The target is a polyketide cyclase / dehydrase and lipid transport protein from an unclassified Amycolatopsis, possibly a single domain of it.

Target sequence: MLAEAAGVVPRPPDEVFERLRGWLTAGGHPMRMDVDADRGFVAVQGGWWYRGEYRVTADPAGSRVEHRVVNAAEWGRWGVPLANRFFLGYREKVAAGFAGLLRELGGPE

Starting nanobody, numbered sequentially like the target: QVQLVESGGGLVQAGDSLRLSCAASGRTLDVSAMGWFRQAPGKERERVASINTDTGSTDYADSVKGRFTISRDNAKRTLYLQMNTLKPEDTAVYYCAAQTFPLRAYWGQGTQVTVSS

All structures and binding outcomes here are computed from models of the complex, not measured.

## Variant 1

P102->Y swaps a rigid proline in the binder's CDR3 for a large aromatic. The starting design, our first incumbent, has no reliable pose, so P102 has no assignable partners. The variant is a poorer predicted binder. It also fails to dock convincingly, leaving no contacts to explain the drop.

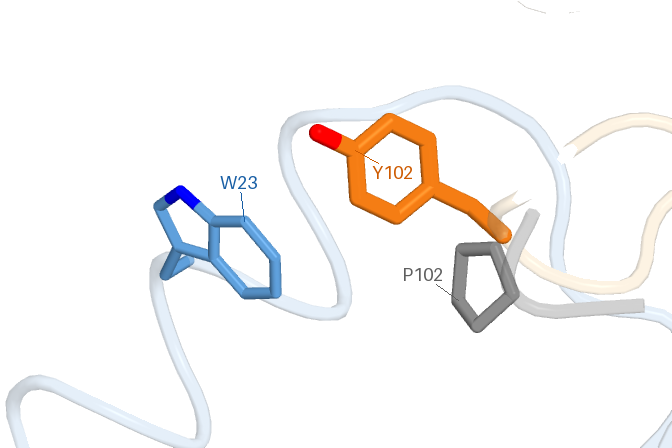
P102->Y near target W23, with the old binder laid onto the new pose; in close-ups the old side chain is gray, the new one orange and target residues blue. Here and below, any dashes link polar atoms that lie close in one sampled model; the text goes by what most predictions agree on, which may be fewer bonds.

## Variant 2

D54->S + A105->L removes a charge from CDR2 and enlarges a CDR3 side chain, neither with known partners. The pair is predicted to diminish binding. The pose remains uncertain, and neither swap can be singled out.

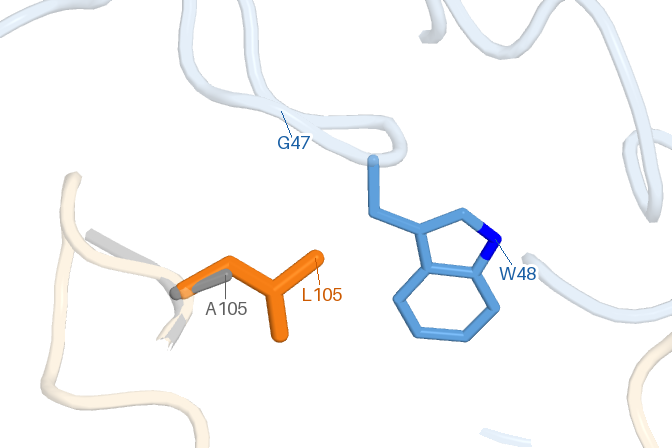
A105->L near target G47 and W48, with the old binder laid onto the new pose.

## Variant 3

F101->Y + R104->T adds a hydroxyl and removes a positive charge in the still unplaced CDR3. This is predicted to be damaging. No dependable interface emerges to suggest why.

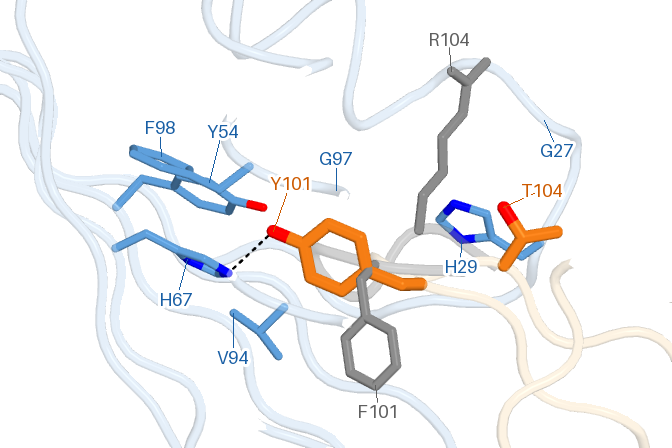
F101->Y + R104->T with target G27, H29, Y54, H67, V94, G97 and F98.

## Variant 4

T55->E puts an acid in CDR2, where the threonine has no established contacts. The swap is predicted to be tolerated, with about the same result as the start. Docking is still unresolved, and the incumbent stays.

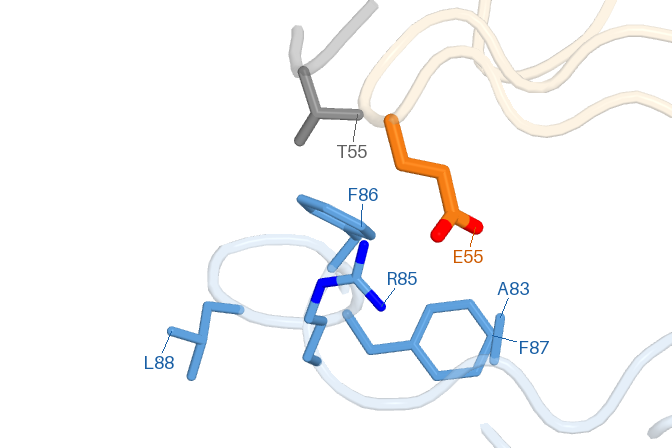
T55->E with target A83, R85, F86, F87 and L88.

## Variant 5

G35->K + D54->A adds a lysine to CDR1 and removes the CDR2 acid, again at sites without defined partners. The result is a poorer predicted binder, with no trustworthy pose. Both variants lacking D54 fare worse, but each carries a second swap.

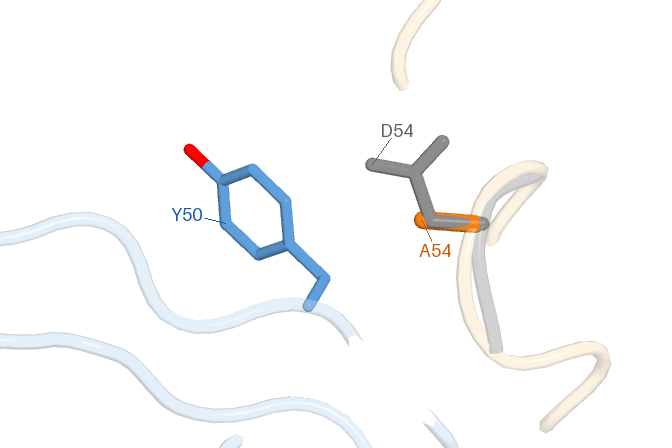
D54->A near target Y50, with the old binder laid onto the new pose.

## Variant 6

Q99->A + P102->D trims one CDR3 residue and makes another acidic; neither has a known place on the target. Together they are predicted to diminish binding. The model settles on no pose, so the cause is unclear.

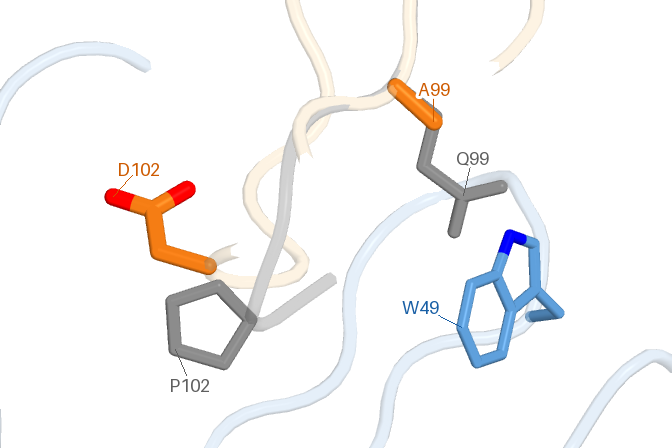
Q99->A + P102->D near target W49, with the old binder laid onto the new pose.

## Variant 7

F101->Y + P102->V changes two neighboring CDR3 residues with no assigned contacts. The pair is predicted to boost binding greatly and becomes the incumbent.

A credible pose now appears. Binder Y101 lies against the target's helical Y90, K93 and V94 and hydrogen bonds to K93. Binder V102 nestles against target W23, G97 and F98, while its backbone hydrogen bonds to target Y54. A compact, branched side chain plausibly suits this hydrophobic spot, and replacing proline frees a backbone NH. Tyrosine and aspartate would also free it, yet gave no pose at 102, so side-chain fit probably matters too. Neither swap is tested alone, so they share the credit.

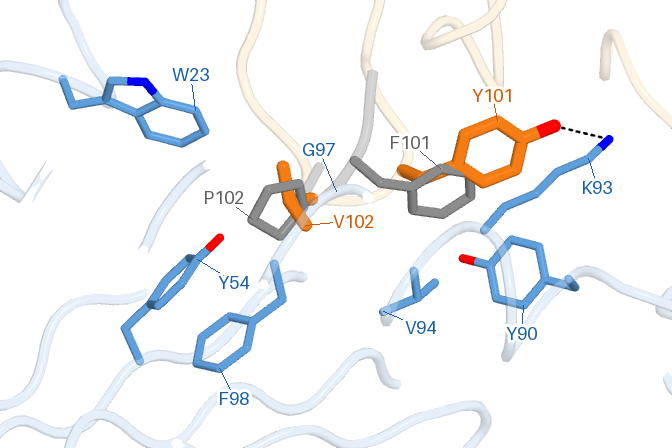
F101->Y + P102->V with target W23, Y54, Y90, K93, V94, G97 and F98.

## Variant 8

R104->Q replaces a CDR3 arginine that rests on target W23 and hydrogen bonds to its backbone. This is predicted to be severely damaging, and the pose is no longer reliable. Arginine can probably lie along the indole and reach the backbone at once, which the shorter, neutral glutamine would struggle to do. Losing R104 may also have masked any benefit of Y101 in variant 3.

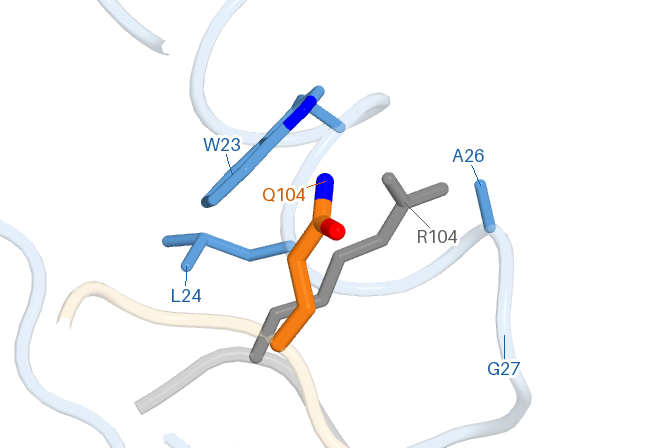
R104->Q with target W23, L24, A26 and G27, the variant laid onto the earlier design's pose.

## Variant 9

A97->F + Q99->K alters two CDR3 residues that both lean on W48, in a target loop. The variant is a far poorer predicted binder. Binder F97 still meets W48, but K99 only grazes target G46 and Y50. Binder A33 also loses W48, and binder R47 loses its hydrogen bond to the target G47 backbone. Added bulk, added charge or both may unsettle the fit around the tryptophan.

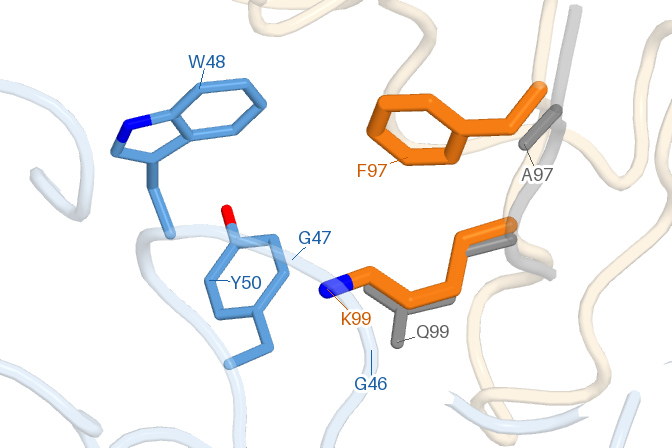
A97->F + Q99->K with target G46, G47, W48 and Y50.

## Variant 10

L103->G removes a CDR3 side chain that sits against target Y50, R51 and G52. The swap is predicted to be advantageous and is carried forward.

G103 makes a backbone hydrogen bond to target Y50. Binder N52 trades its hydrogen bond to Y50 for one to target N84, and binder D59 gains a salt bridge with target R77. Binder S50 and T55 lose their packing on target W49 and F86, respectively. Glycine likely lets the backbone approach the target strand more closely, which seems worth more than leucine's packing.

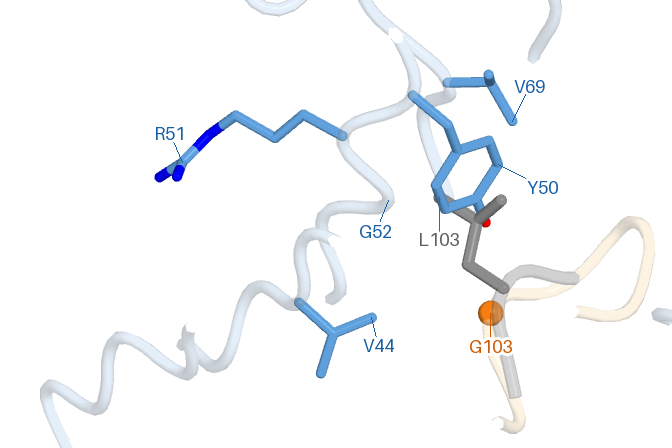
L103->G with target V44, Y50, R51, G52 and V69.

## Variant 11

Y101->F + R104->K makes two conservative CDR3 swaps. The tyrosine contacts target Y90, K93 and V94, and the arginine holds target W23. The pair is predicted to diminish binding. Both replacements keep the packing, but the hydrogen bonds to K93 and the W23 backbone vanish, as do the links from binder N52 and D59 to target N84 and R77. The polar tips apparently matter, though their shares cannot be separated.

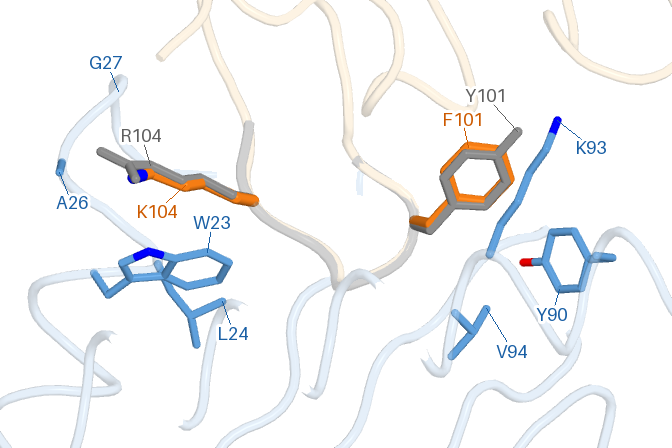
Y101->F + R104->K with target W23, L24, A26, G27, Y90, K93 and V94.

## Variant 12

Y106->P replaces a CDR3 ring that lies on target G27. This yields a poorer predicted binder. Proline hardly reaches G27 and the pose shifts: binder R104 picks up target L24, while binder N52 and D59 lose N84 and R77. A flat ring probably covers the exposed glycine better, and proline may also distort the loop.

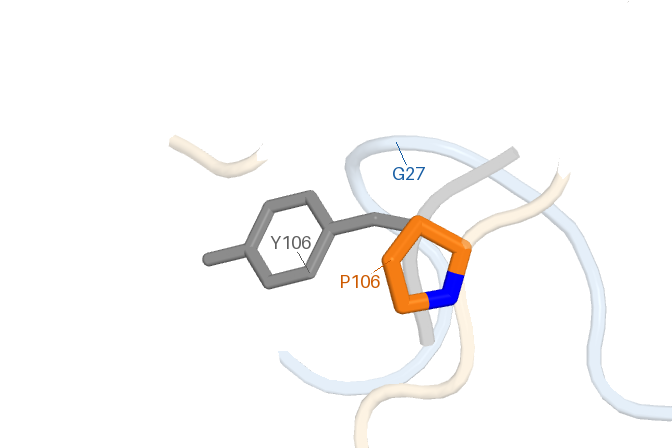
Y106->P with target G27.

## Variant 13

A97->H + Y101->E changes a CDR3 alanine that now just brushes target W48, along with the tyrosine on target Y90, K93 and V94. The pair is predicted to be tolerated, with no clear gain, so the incumbent stays.

Binder H97 meets target G46. E101 keeps the helix packing and makes a backbone hydrogen bond to target Y50, but lacks the bond to K93. Binder V31 and S32 gain hydrogen bonds to target K93 and Y90, while other contacts to target W48, M31 and N84 go. Gains and losses may cancel; an aromatic at 101 is evidently not essential in this setting.

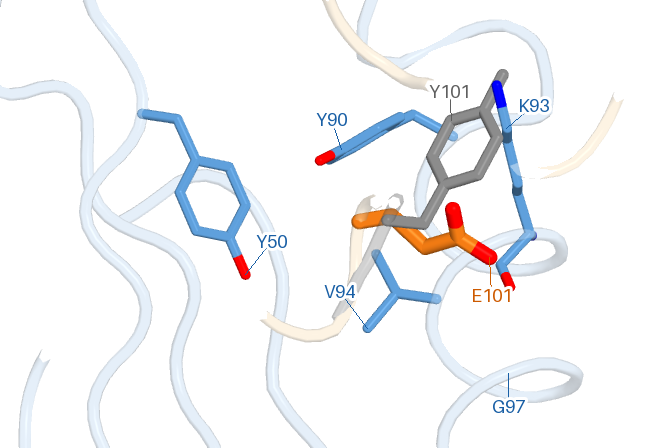
Y101->E with target Y50, Y90, K93, V94 and G97.

## Variant 14

A105->H enlarges a CDR3 residue that only skims target L24, G27 and G28. The variant is a better predicted binder and takes over as incumbent. H105 packs against target P30 and W48, probably filling space that alanine leaves empty with a ring suited to both neighbors. The salt bridge from binder D59 to target R77 disappears, suggesting it is dispensable.

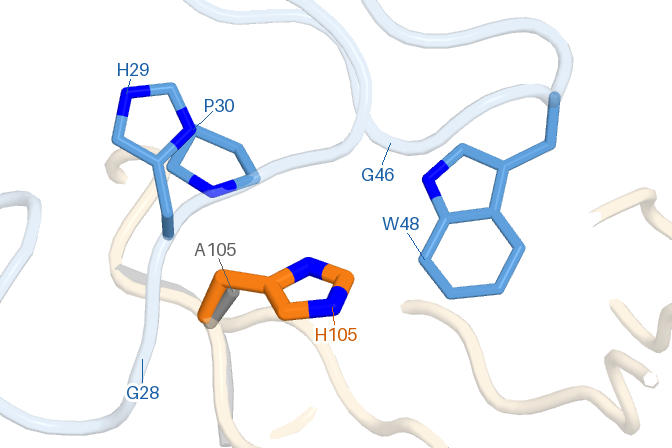
A105->H with target G28, H29, P30, G46 and W48.

## Variant 15

S50->D + A98->F changes a CDR2 serine touching target W48 and a CDR3 alanine at the fringe of the same residue. The combination is predicted to be damaging. D50 stays on W48, while F98 finds no consistent partner. Hydrogen bonds from binder R47 and Y101 to target G47 and K93 are lost. An acid may be unwelcome beside the indole, or the phenylalanine may disturb CDR3.

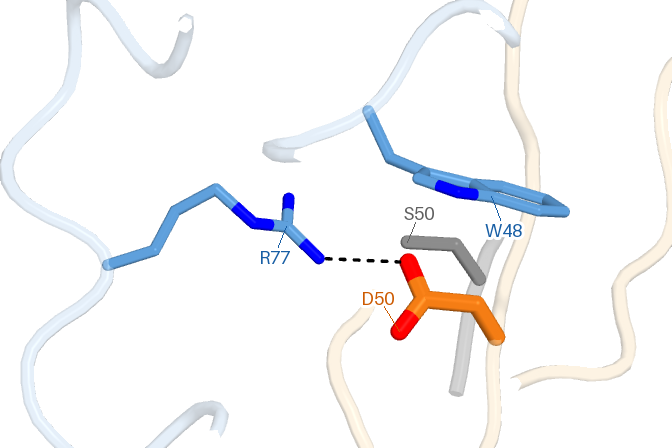
S50->D with target W48 and R77.

## Variant 16

S32->F enlarges a CDR1 serine in faint contact with target W49 and Y90. The swap is predicted to diminish binding. F32 packs on target W49, Y50 and Y90, but binder Q99 and Y101 lose their hydrogen bonds to target W48 and K93. The ring likely wins its contacts by nudging CDR3 out of place.

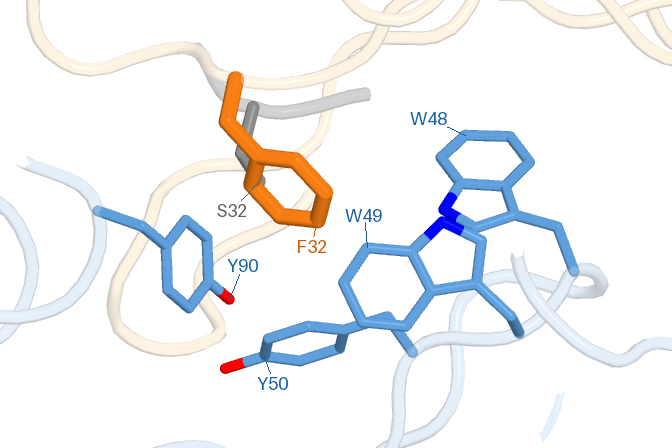
S32->F with target W48, W49, Y50 and Y90.

## Variant 17

G103->Y + H105->M replaces the CDR3 glycine bonded to target Y50 and the histidine on target P30 and W48. This is predicted to be highly damaging.

Y103 spreads over target V44, Y50, R51, G52 and V69 without the backbone hydrogen bond, and M105 touches target P30, G46 and W48. Binder D59 gains target W49, but binder Q99 leaves Y50 and binder R47 comes near the like-charged target R77. Bulk at 103 is a plausible culprit, given the leucine result, though methionine may contribute.

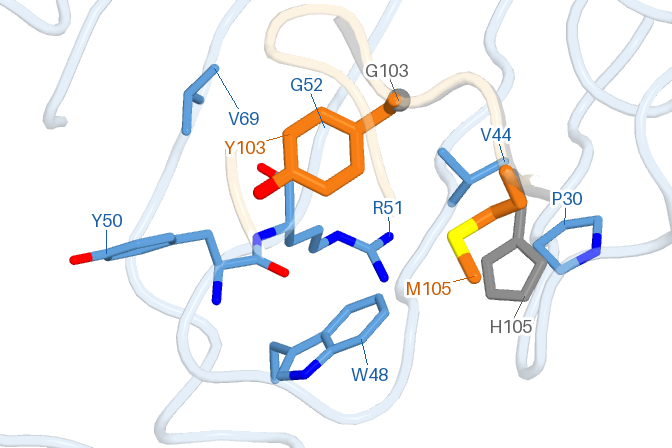
G103->Y + H105->M with target P30, V44, W48, Y50, R51, G52 and V69.

## Variant 18

A33->V + S50->H enlarges a CDR1 and a CDR2 residue, both against target W48. The pair is predicted to boost binding and becomes the incumbent. Both new residues keep W48 as their partner, while binder R47 loses its bond to the target G47 backbone. They may enclose the tryptophan more snugly, but the contacts alone do not explain the gain or assign it to either swap.

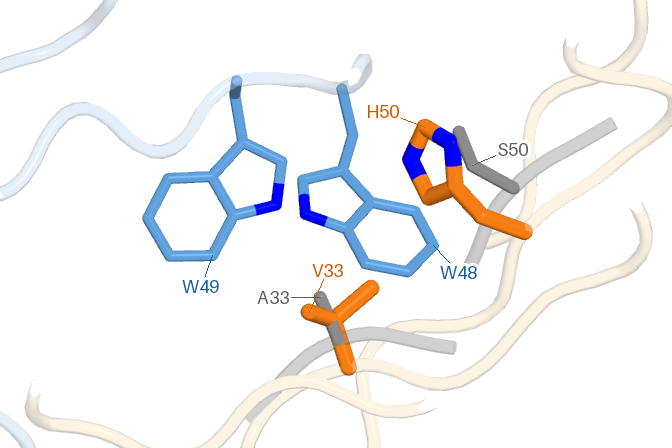
A33->V + S50->H with target W48 and W49.

## Variant 19

H105->R replaces the CDR3 ring now seated on target P30, G46 and W48. The outcome is a much poorer predicted binder.

R105 touches target M31, G46 and W48 and hydrogen bonds to the G46 backbone, but leaves P30. Binder R47, R104 and W107 gain contacts with target G47, A26 and H29, respectively. Binder Y101, however, loses its hydrogen bonds to target Y50 and K93. The long, charged side chain seems to reposition CDR3 at a cost the new contacts do not repay.

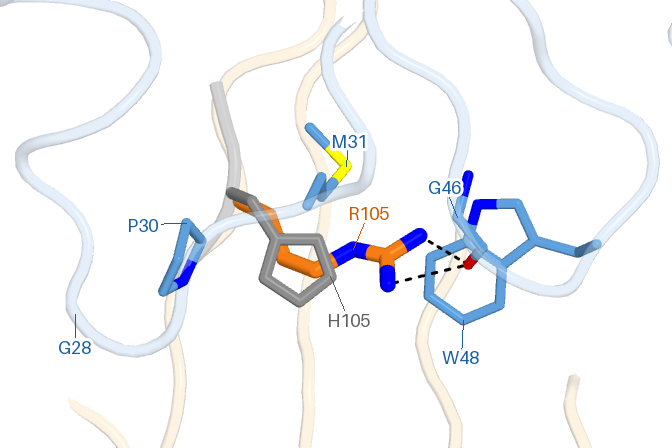
H105->R with target G28, P30, M31, G46 and W48.

## What the predictions favor

The best design is variant 18, a far better predicted binder than the start, with a confidently modelled interface. It carries A33->V + S50->H + F101->Y + P102->V + L103->G + A105->H.

Final sequence: QVQLVESGGGLVQAGDSLRLSCAASGRTLDVSVMGWFRQAPGKERERVAHINTDTGSTDYADSVKGRFTISRDNAKRTLYLQMNTLKPEDTAVYYCAAQTYVGRHYWGQGTQVTVSS

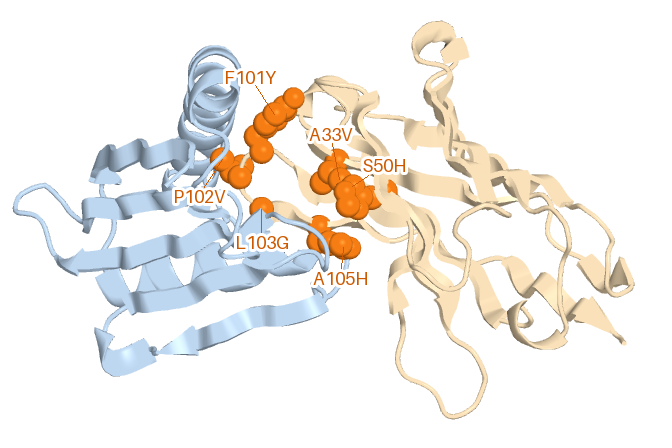
The whole final complex, with the target pale blue, the binder pale orange and the side chains that differ from the start as orange spheres.

CDR3 carries most of the modelled interface. At binder position 101, the predictions favor tyrosine against the target's Y90, K93 and V94, although glutamate is tolerated alongside H97. They favor a compact hydrophobe at 102 for target W23 and F98, glycine at 103 for a backbone bond to target Y50, and arginine at 104 for W23. Rings suit the next positions: histidine at 105 against target P30 and W48, and tyrosine at 106 over target G27.

Target W48 is the other focus, surrounded by binder V33, F37, H50, Q99 and H105, all largely uncharged. Binder D54 adds a salt bridge to target K93, and framework W107 engages the target from G27 to M31.

The predictions argue against bulk at binder positions 32 and 103, glutamine at 104, arginine at 105 and proline at 106. Less certainly, since they come only in pairs, they disfavor phenylalanine at 97 or 98 and new charges at 50 or 99. Extra contacts tend not to pay when they cost CDR3 its hydrogen bonds.